Scientist: The target is RNA polymerase subunit sigma-24 from Microbacteriaceae, possibly just one domain of it: MGMLDWLHRPLHHRAVHVFRRAAECGDGERLAALLDPGVAVVVDAGDLEQPRIRVVHGAYEAIALLTHGMAAKPGLIIDERSVNAQAGLMLSRGGETIAAMTVDFTRGLISMVWIRLRPEKLRHWNEV

The starting nanobody, numbered sequentially like the target, is: DVQLVESGGGVVQPGGSLRLSCVASGYTSEALMMGWYRQAPGKEREKVAHIFADDIIIYADSAKGRFTISRDESKNTVYLQMNSLRPEDTAAYYCRAFPRATDRFYWGQGTLVTVSS

Modelled complex:
Amino acid sequence: MGMLDWLHRPLHHRAVHVFRRAAECGDGERLAALLDPGVAVVVDAGDLEQPRIRVVHGAYEAIALLTHGMAAKPGLIIDERSVNAQAGLMLSRGGETIAAMTVDFTRGLISMVWIRLRPEKLRHWNEV
Amino acid sequence: DVQLVESGGGVVQPGGSLRLSCVASGYTSEALMMGWYRQAPGKEREKVAHIFADDIIIYADSAKGRFTISRDESKNTVYLQMNSLRPEDTAAYYCRAFPRATDRFYWGQGTLVTVSS
């Protein structure tokens, strides 16, 4: 599978880049311009068998979560990656992947963000 | 294979009601989200209603007060009860799911709703 050959990847790839930069910089105003007002951020901290999800709804609440989790910190590396053939981000610290994120778009705005904490434990990350 | 099969679309007069159904198959765990989108002629696809595994329900402003999302006891079928339909509700309605096991979105093929006299 060619990650760069997805029909919509050029548009989503650029938008994910802008999103990542805004979140890293703590730029809440820029994030607000990228997010659908009804955006949902879904965090799954569960294991392979049992989900443990939390849903944060609304742009204000989403910005607070995203800037807190993605702000530039020593040792935090955020890579723009395909996550299960979808536009996404991989967060690493100390050489260890700590989160995978899928970013979904509706009408040119980010409408959902799916976050998997410690994705190695799920064993279903990334097509190879 | 993950499949989402919508039904219940049709032609209805303004003020009428329709109930859409979407049956999901091909995955073993509960979907983290199931929901409905629509695409009117000449417009981009937009959110209508979502139900999440934690039973949080989110409606688009255009749907609030008129549409109700629910799902069956098994959580493999999601419904959209649409009341007080208006001509601007005319669209193809698509089911969408995010199964935890596959960790990606899937779309149904859509069901057409036409509201006209």

Colleague: Every structure and binding outcome here is predicted by computation, and none is measured.

Scientist: The first variant makes F98L and D103S in the binder's CDR3. F98 rests on target W114, while D103 hydrogen-bonds to target N84 and Q86 and salt-bridges to R116. Does the pair do anything to binding?

Colleague: Yes, it weakens predicted binding, so the starting design remains the incumbent. Both new residues touch W114, but the salt bridge becomes a hydrogen bond, and binder F52 loses W114. Neither edit can be singled out.

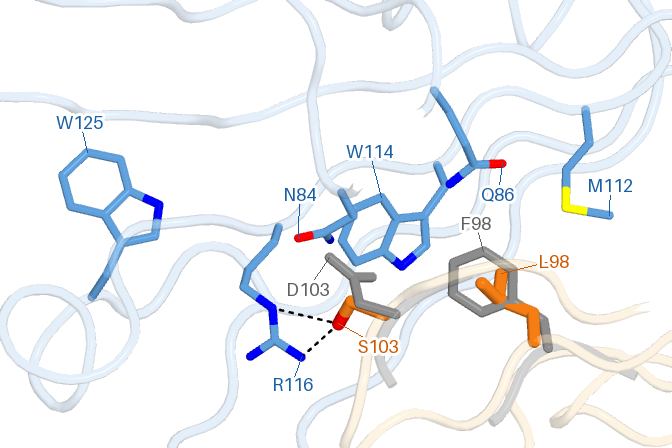
F98L and D103S near target N84, W114 and R116, with old side chains gray, new ones orange and target residues blue. Here and below, any dashes link polar atoms that lie close in one sampled model; only those that persist from model to model count as bonds in the text.

Scientist: Take D54Q in CDR2 and T102V in CDR3. D54 lies against target I53, and binder T102 just grazes target N84. Would that count as affinity maturation?

Colleague: Yes, predicted affinity matures, and both edits carry forward in the new incumbent. Q54 adds a hydrogen bond to I53's backbone, V102's backbone bonds to N84, and binder A53 and I56 close onto I53. Glutamine's longer, neutral side chain may suit that strand, though the credit cannot be divided.

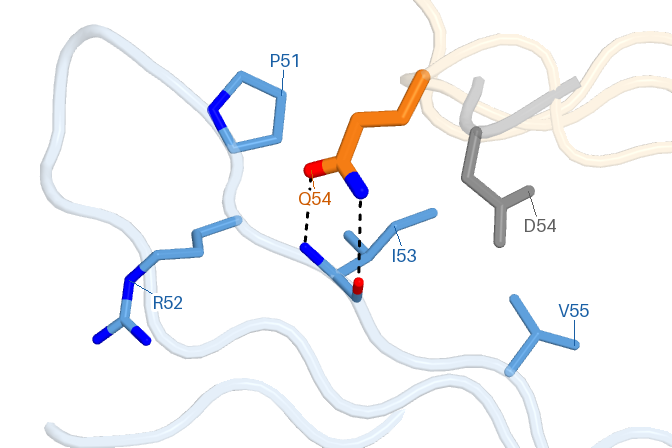
D54Q beside target P51, I53 and V55.

Scientist: Binder R100 in CDR3 salt-bridges to target D44, bonds to the backbone of loop residues D47 and Q50, and touches P51 and R116. Is binding lower or higher after R100K?

Colleague: Neither; it is predicted to be essentially the same, so the incumbent stays. Lysine keeps the D44 and D47 interactions and leans on target L48. A long, positive side chain apparently suffices.

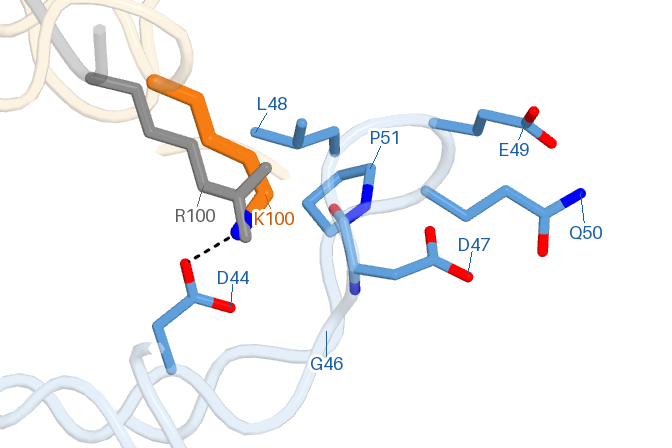
R100K beside target D44, D47 and L48.

Scientist: Binder A53 in CDR2 nestles against target P51 and I53. Does A53G affect binding?

Colleague: Yes, it weakens it in the prediction. Glycine hardly reaches I53, and binder Q54 loses its hydrogen bond there. Removing the methyl group probably costs packing and loosens the loop.

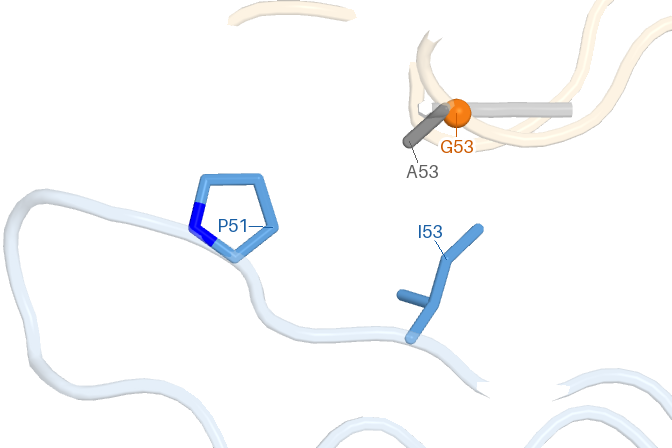
A53G beside target P51 and I53.

Scientist: Binder F105 in CDR3 covers target D104, M112 and W114. Would F105D mature affinity?

Colleague: No, predicted affinity stays flat. Aspartate gives up those contacts and only brushes target N84 and Q86, which suggests the ring contributes little.

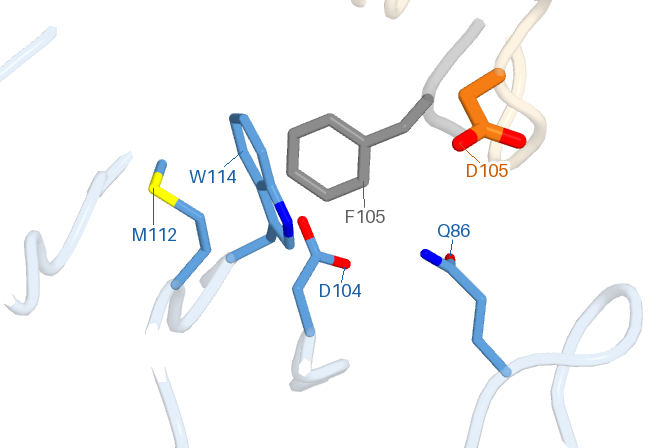
F105D near target Q86, D104, M112 and W114.

Scientist: And is binding lower or higher when F105N replaces that same ring?

Colleague: Neither, by prediction. Asparagine also just skims N84 and Q86, so charge seems unimportant here. Binder D103 loses its salt bridge to target R116 at no evident cost.

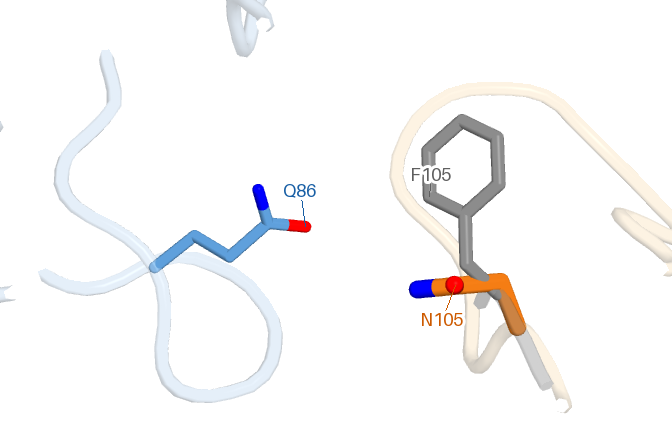
F105N near target Q86, with the old binder laid onto the new pose.

Scientist: Binder F52 in CDR2 sits on target V42, V55, M112 and W114, and R96 in CDR3 salt-bridges to target D104. Do F52G and R96N together change binding?

Colleague: Yes, they weaken predicted binding severely, and no reliable pose emerges. A ring spanning a hydrophobic patch and a charge pair vanish together, so either loss or both could be responsible.

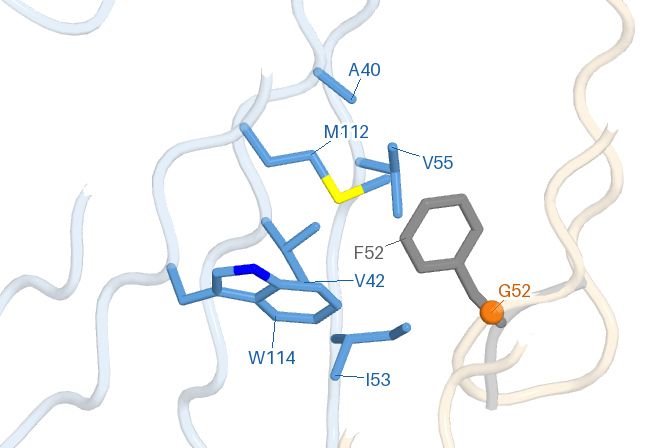
F52G near target V42, V55, M112 and W114, with the variant laid onto the earlier design's pose.

Scientist: Binder L32 in CDR1 touches target P51 and W114, and I58 in CDR2 touches target H57. Would L32M with I58L be affinity-maturing?

Colleague: No, predicted affinity erodes. L58 still meets H57, but M32 finds no lasting contact, and binder R100 and D103 lose their hold on target R116. Lost packing at position 32 is a plausible cause, though it isn't isolated.

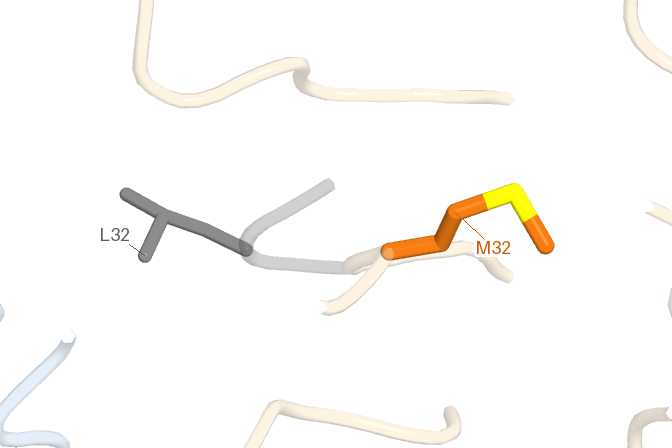
L32M, with the old binder laid onto the new pose and no target residue close enough to draw.

Scientist: Is binding lower or higher with L32P alone, replacing that leucine on P51 and W114?

Colleague: Much lower, as modelled. Proline makes no consistent contact, and the binder shifts on the target. It probably both removes leucine's packing and constrains the CDR1 backbone.

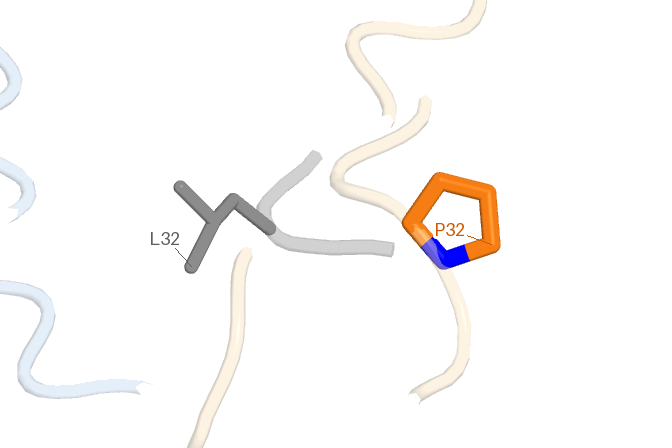
L32P, with the old binder laid onto the new pose and no target residue near enough to show.

Scientist: Binder F98 rests on target W114, and R100 holds target D44 and the loop beyond it. Do F98Y and R100W do anything to binding?

Colleague: Yes, predicted binding weakens greatly, with no trustworthy pose. Tryptophan is bulky and cannot form a salt bridge, which may explain it, but tyrosine's share is unknown.

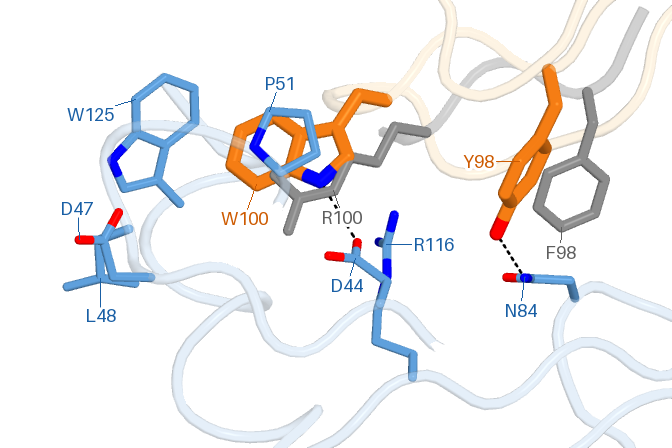
F98Y and R100W near target D44, D47, P51 and R116.

Scientist: Would R100S by itself, at that same contact with D44 and the loop, mature affinity?

Colleague: No, computed affinity erodes sharply. Serine keeps no stable contact, presumably being too short to reach and lacking the charge to pair with D44.

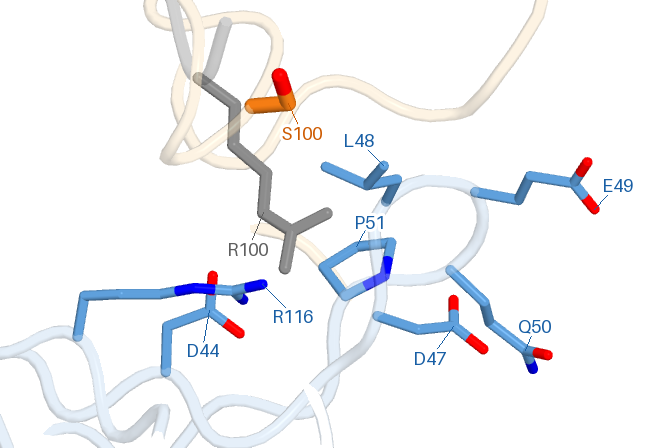
R100S near target D44, D47, Q50 and P51.

Scientist: Binder F98 and F105 both touch target W114, and F105 also meets M112 and D104. Is binding lower or higher after F98Q with F105H?

Colleague: Neither; the prediction is about level, and the incumbent stands. Q98 still lies on W114, while H105 rests on target Q86. Apparently neither phenylalanine is essential.

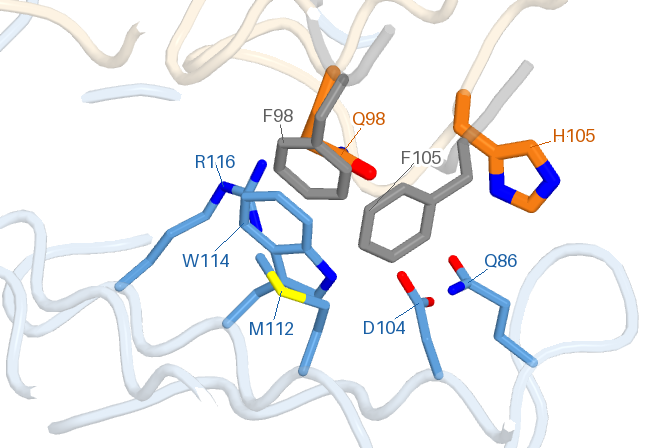
F98Q and F105H near target Q86, D104, M112 and W114.

Scientist: Does R100T, in place of the arginine bonded to target D44, D47 and Q50, alter binding?

Colleague: Yes, it is predicted to weaken it drastically. Threonine retains only target P51, and the pose moves. A short hydroxyl side chain seems no substitute for a long, charged one.

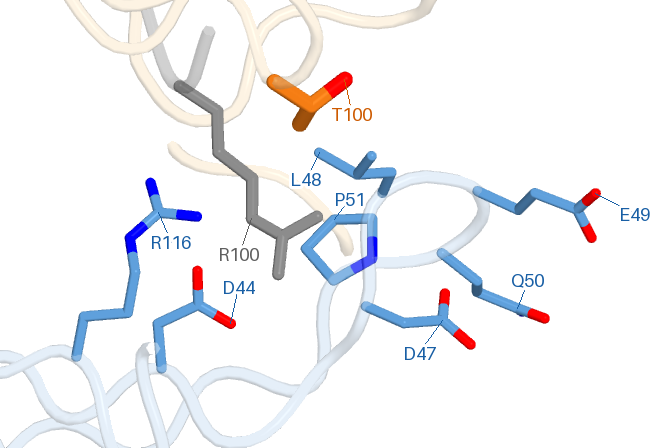
R100T near target D44, D47, Q50 and P51.

Scientist: Would R100I, putting a hydrophobic residue at that site, be a maturing change?

Colleague: No, predicted affinity falls steeply. Isoleucine packs against target L48 and P51, but that apparently cannot repay the lost salt bridge and hydrogen bonds.

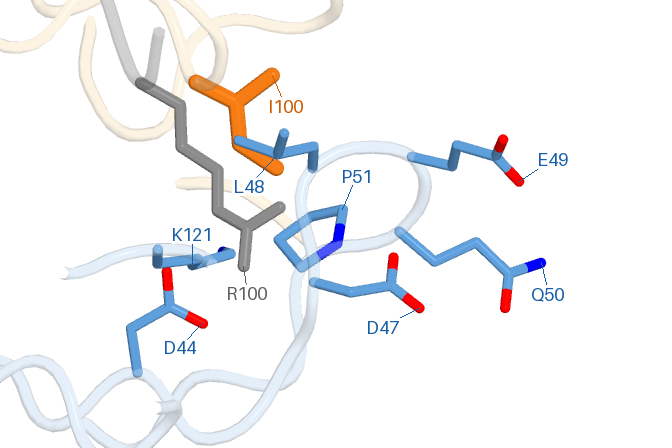
R100I near target D44, L48 and P51.

Scientist: Binder L32 touches target P51 and W114, and Q54 bonds to target I53's backbone. Is binding lower or higher after L32W with Q54R?

Colleague: Far lower in the prediction. The binder repositions, W32 lands on target D44 and I53, and R54 has no settled partner. The larger side chains may not fit the original arrangement, though their effects are entangled.

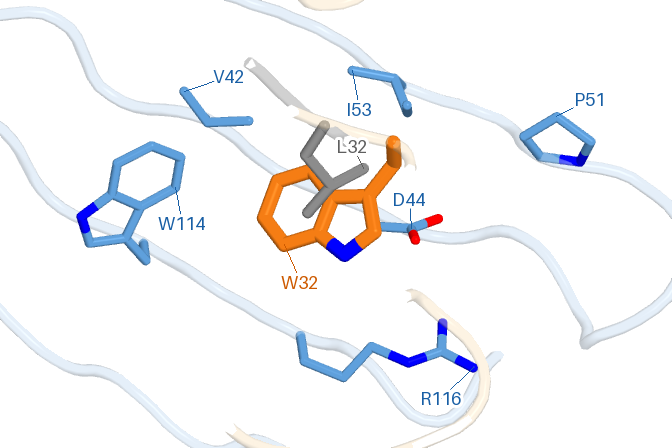
L32W near target D44, P51, I53 and W114.

Scientist: Binder M33 in CDR1 touches target M112, while R100 pairs with target D44. Do M33R and R100Q affect binding?

Colleague: Yes, they weaken modelled binding a great deal. R33 takes over the D44 salt bridge and Q100 bonds to target G46's backbone, but the pose shifts and binder L32 leaves W114. Pairing with D44 from elsewhere seems insufficient, at least in this combination.

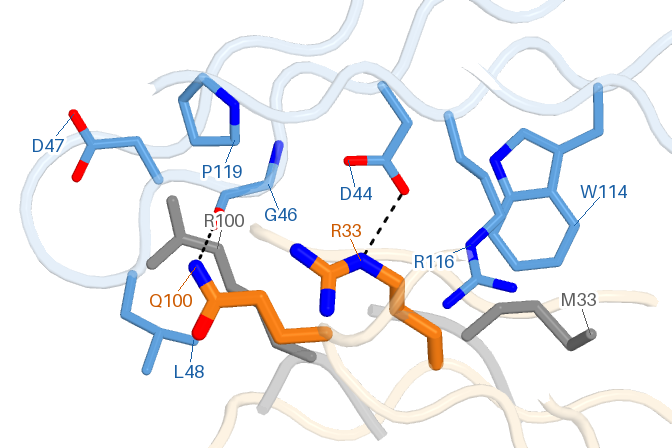
M33R and R100Q near target D44, G46 and W114, with the old binder laid onto the new pose.

Scientist: Binder D103 in CDR3 salt-bridges to target R116, and its backbone bonds to target N84. Would D103F mature affinity?

Colleague: Yes, predicted affinity matures, making this the incumbent. The ring settles among target V83, A100, T102, W114, I115 and R116. Covering that largely nonpolar strand surface probably outweighs the salt bridge. Serine, tried here alongside F98L, has no comparable bulk.

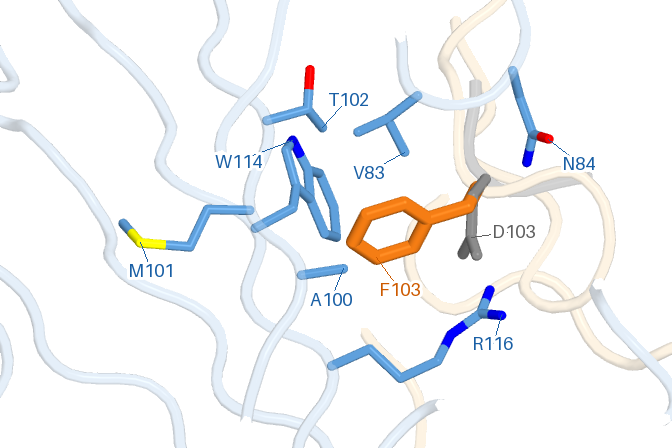
D103F among target V83, A100, T102, W114 and R116.

Scientist: Which design is best overall?

Colleague: The one carrying D54Q, T102V and D103F, predicted to bind far better than the start, with a confidently modelled interface: DVQLVESGGGVVQPGGSLRLSCVASGYTSEALMMGWYRQAPGKEREKVAHIFAQDIIIYADSAKGRFTISRDESKNTVYLQMNSLRPEDTAAYYCRAFPRAVFRFYWGQGTLVTVSS

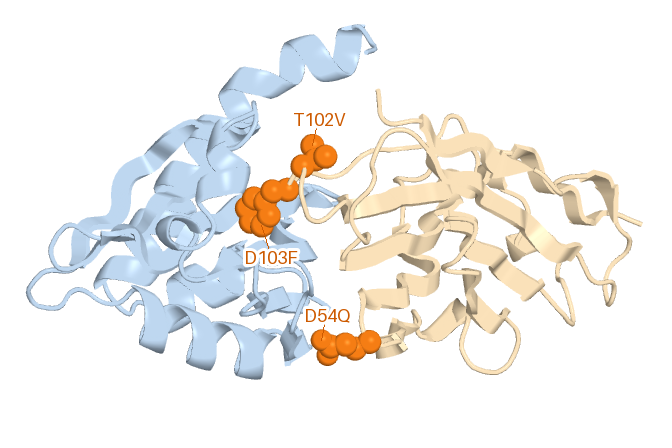
The final complex, with the target pale blue, the binder pale orange and side chains that differ from the start as orange spheres.

Scientist: What does this target want from a binder?

Colleague: The predictions favor a long, positive side chain at binder position 100, arginine or lysine, facing target D44 and the adjoining loop. They also favor hydrophobic cover around target W114, with phenylalanine at binder position 103 and leucine at 32. Binder F52, on the same face, and R96, opposite target D104, look worth keeping, though they were only changed together.

Along target I53, they favor alanine at binder position 53 and glutamine at 54, the latter supported only together with V102. Binder position 105 tolerates polar residues, and 98 accepts glutamine alongside H105. The things to avoid are uncharged residues at 100, glycine at 53 and proline at 32, where methionine and tryptophan also fare poorly in paired edits.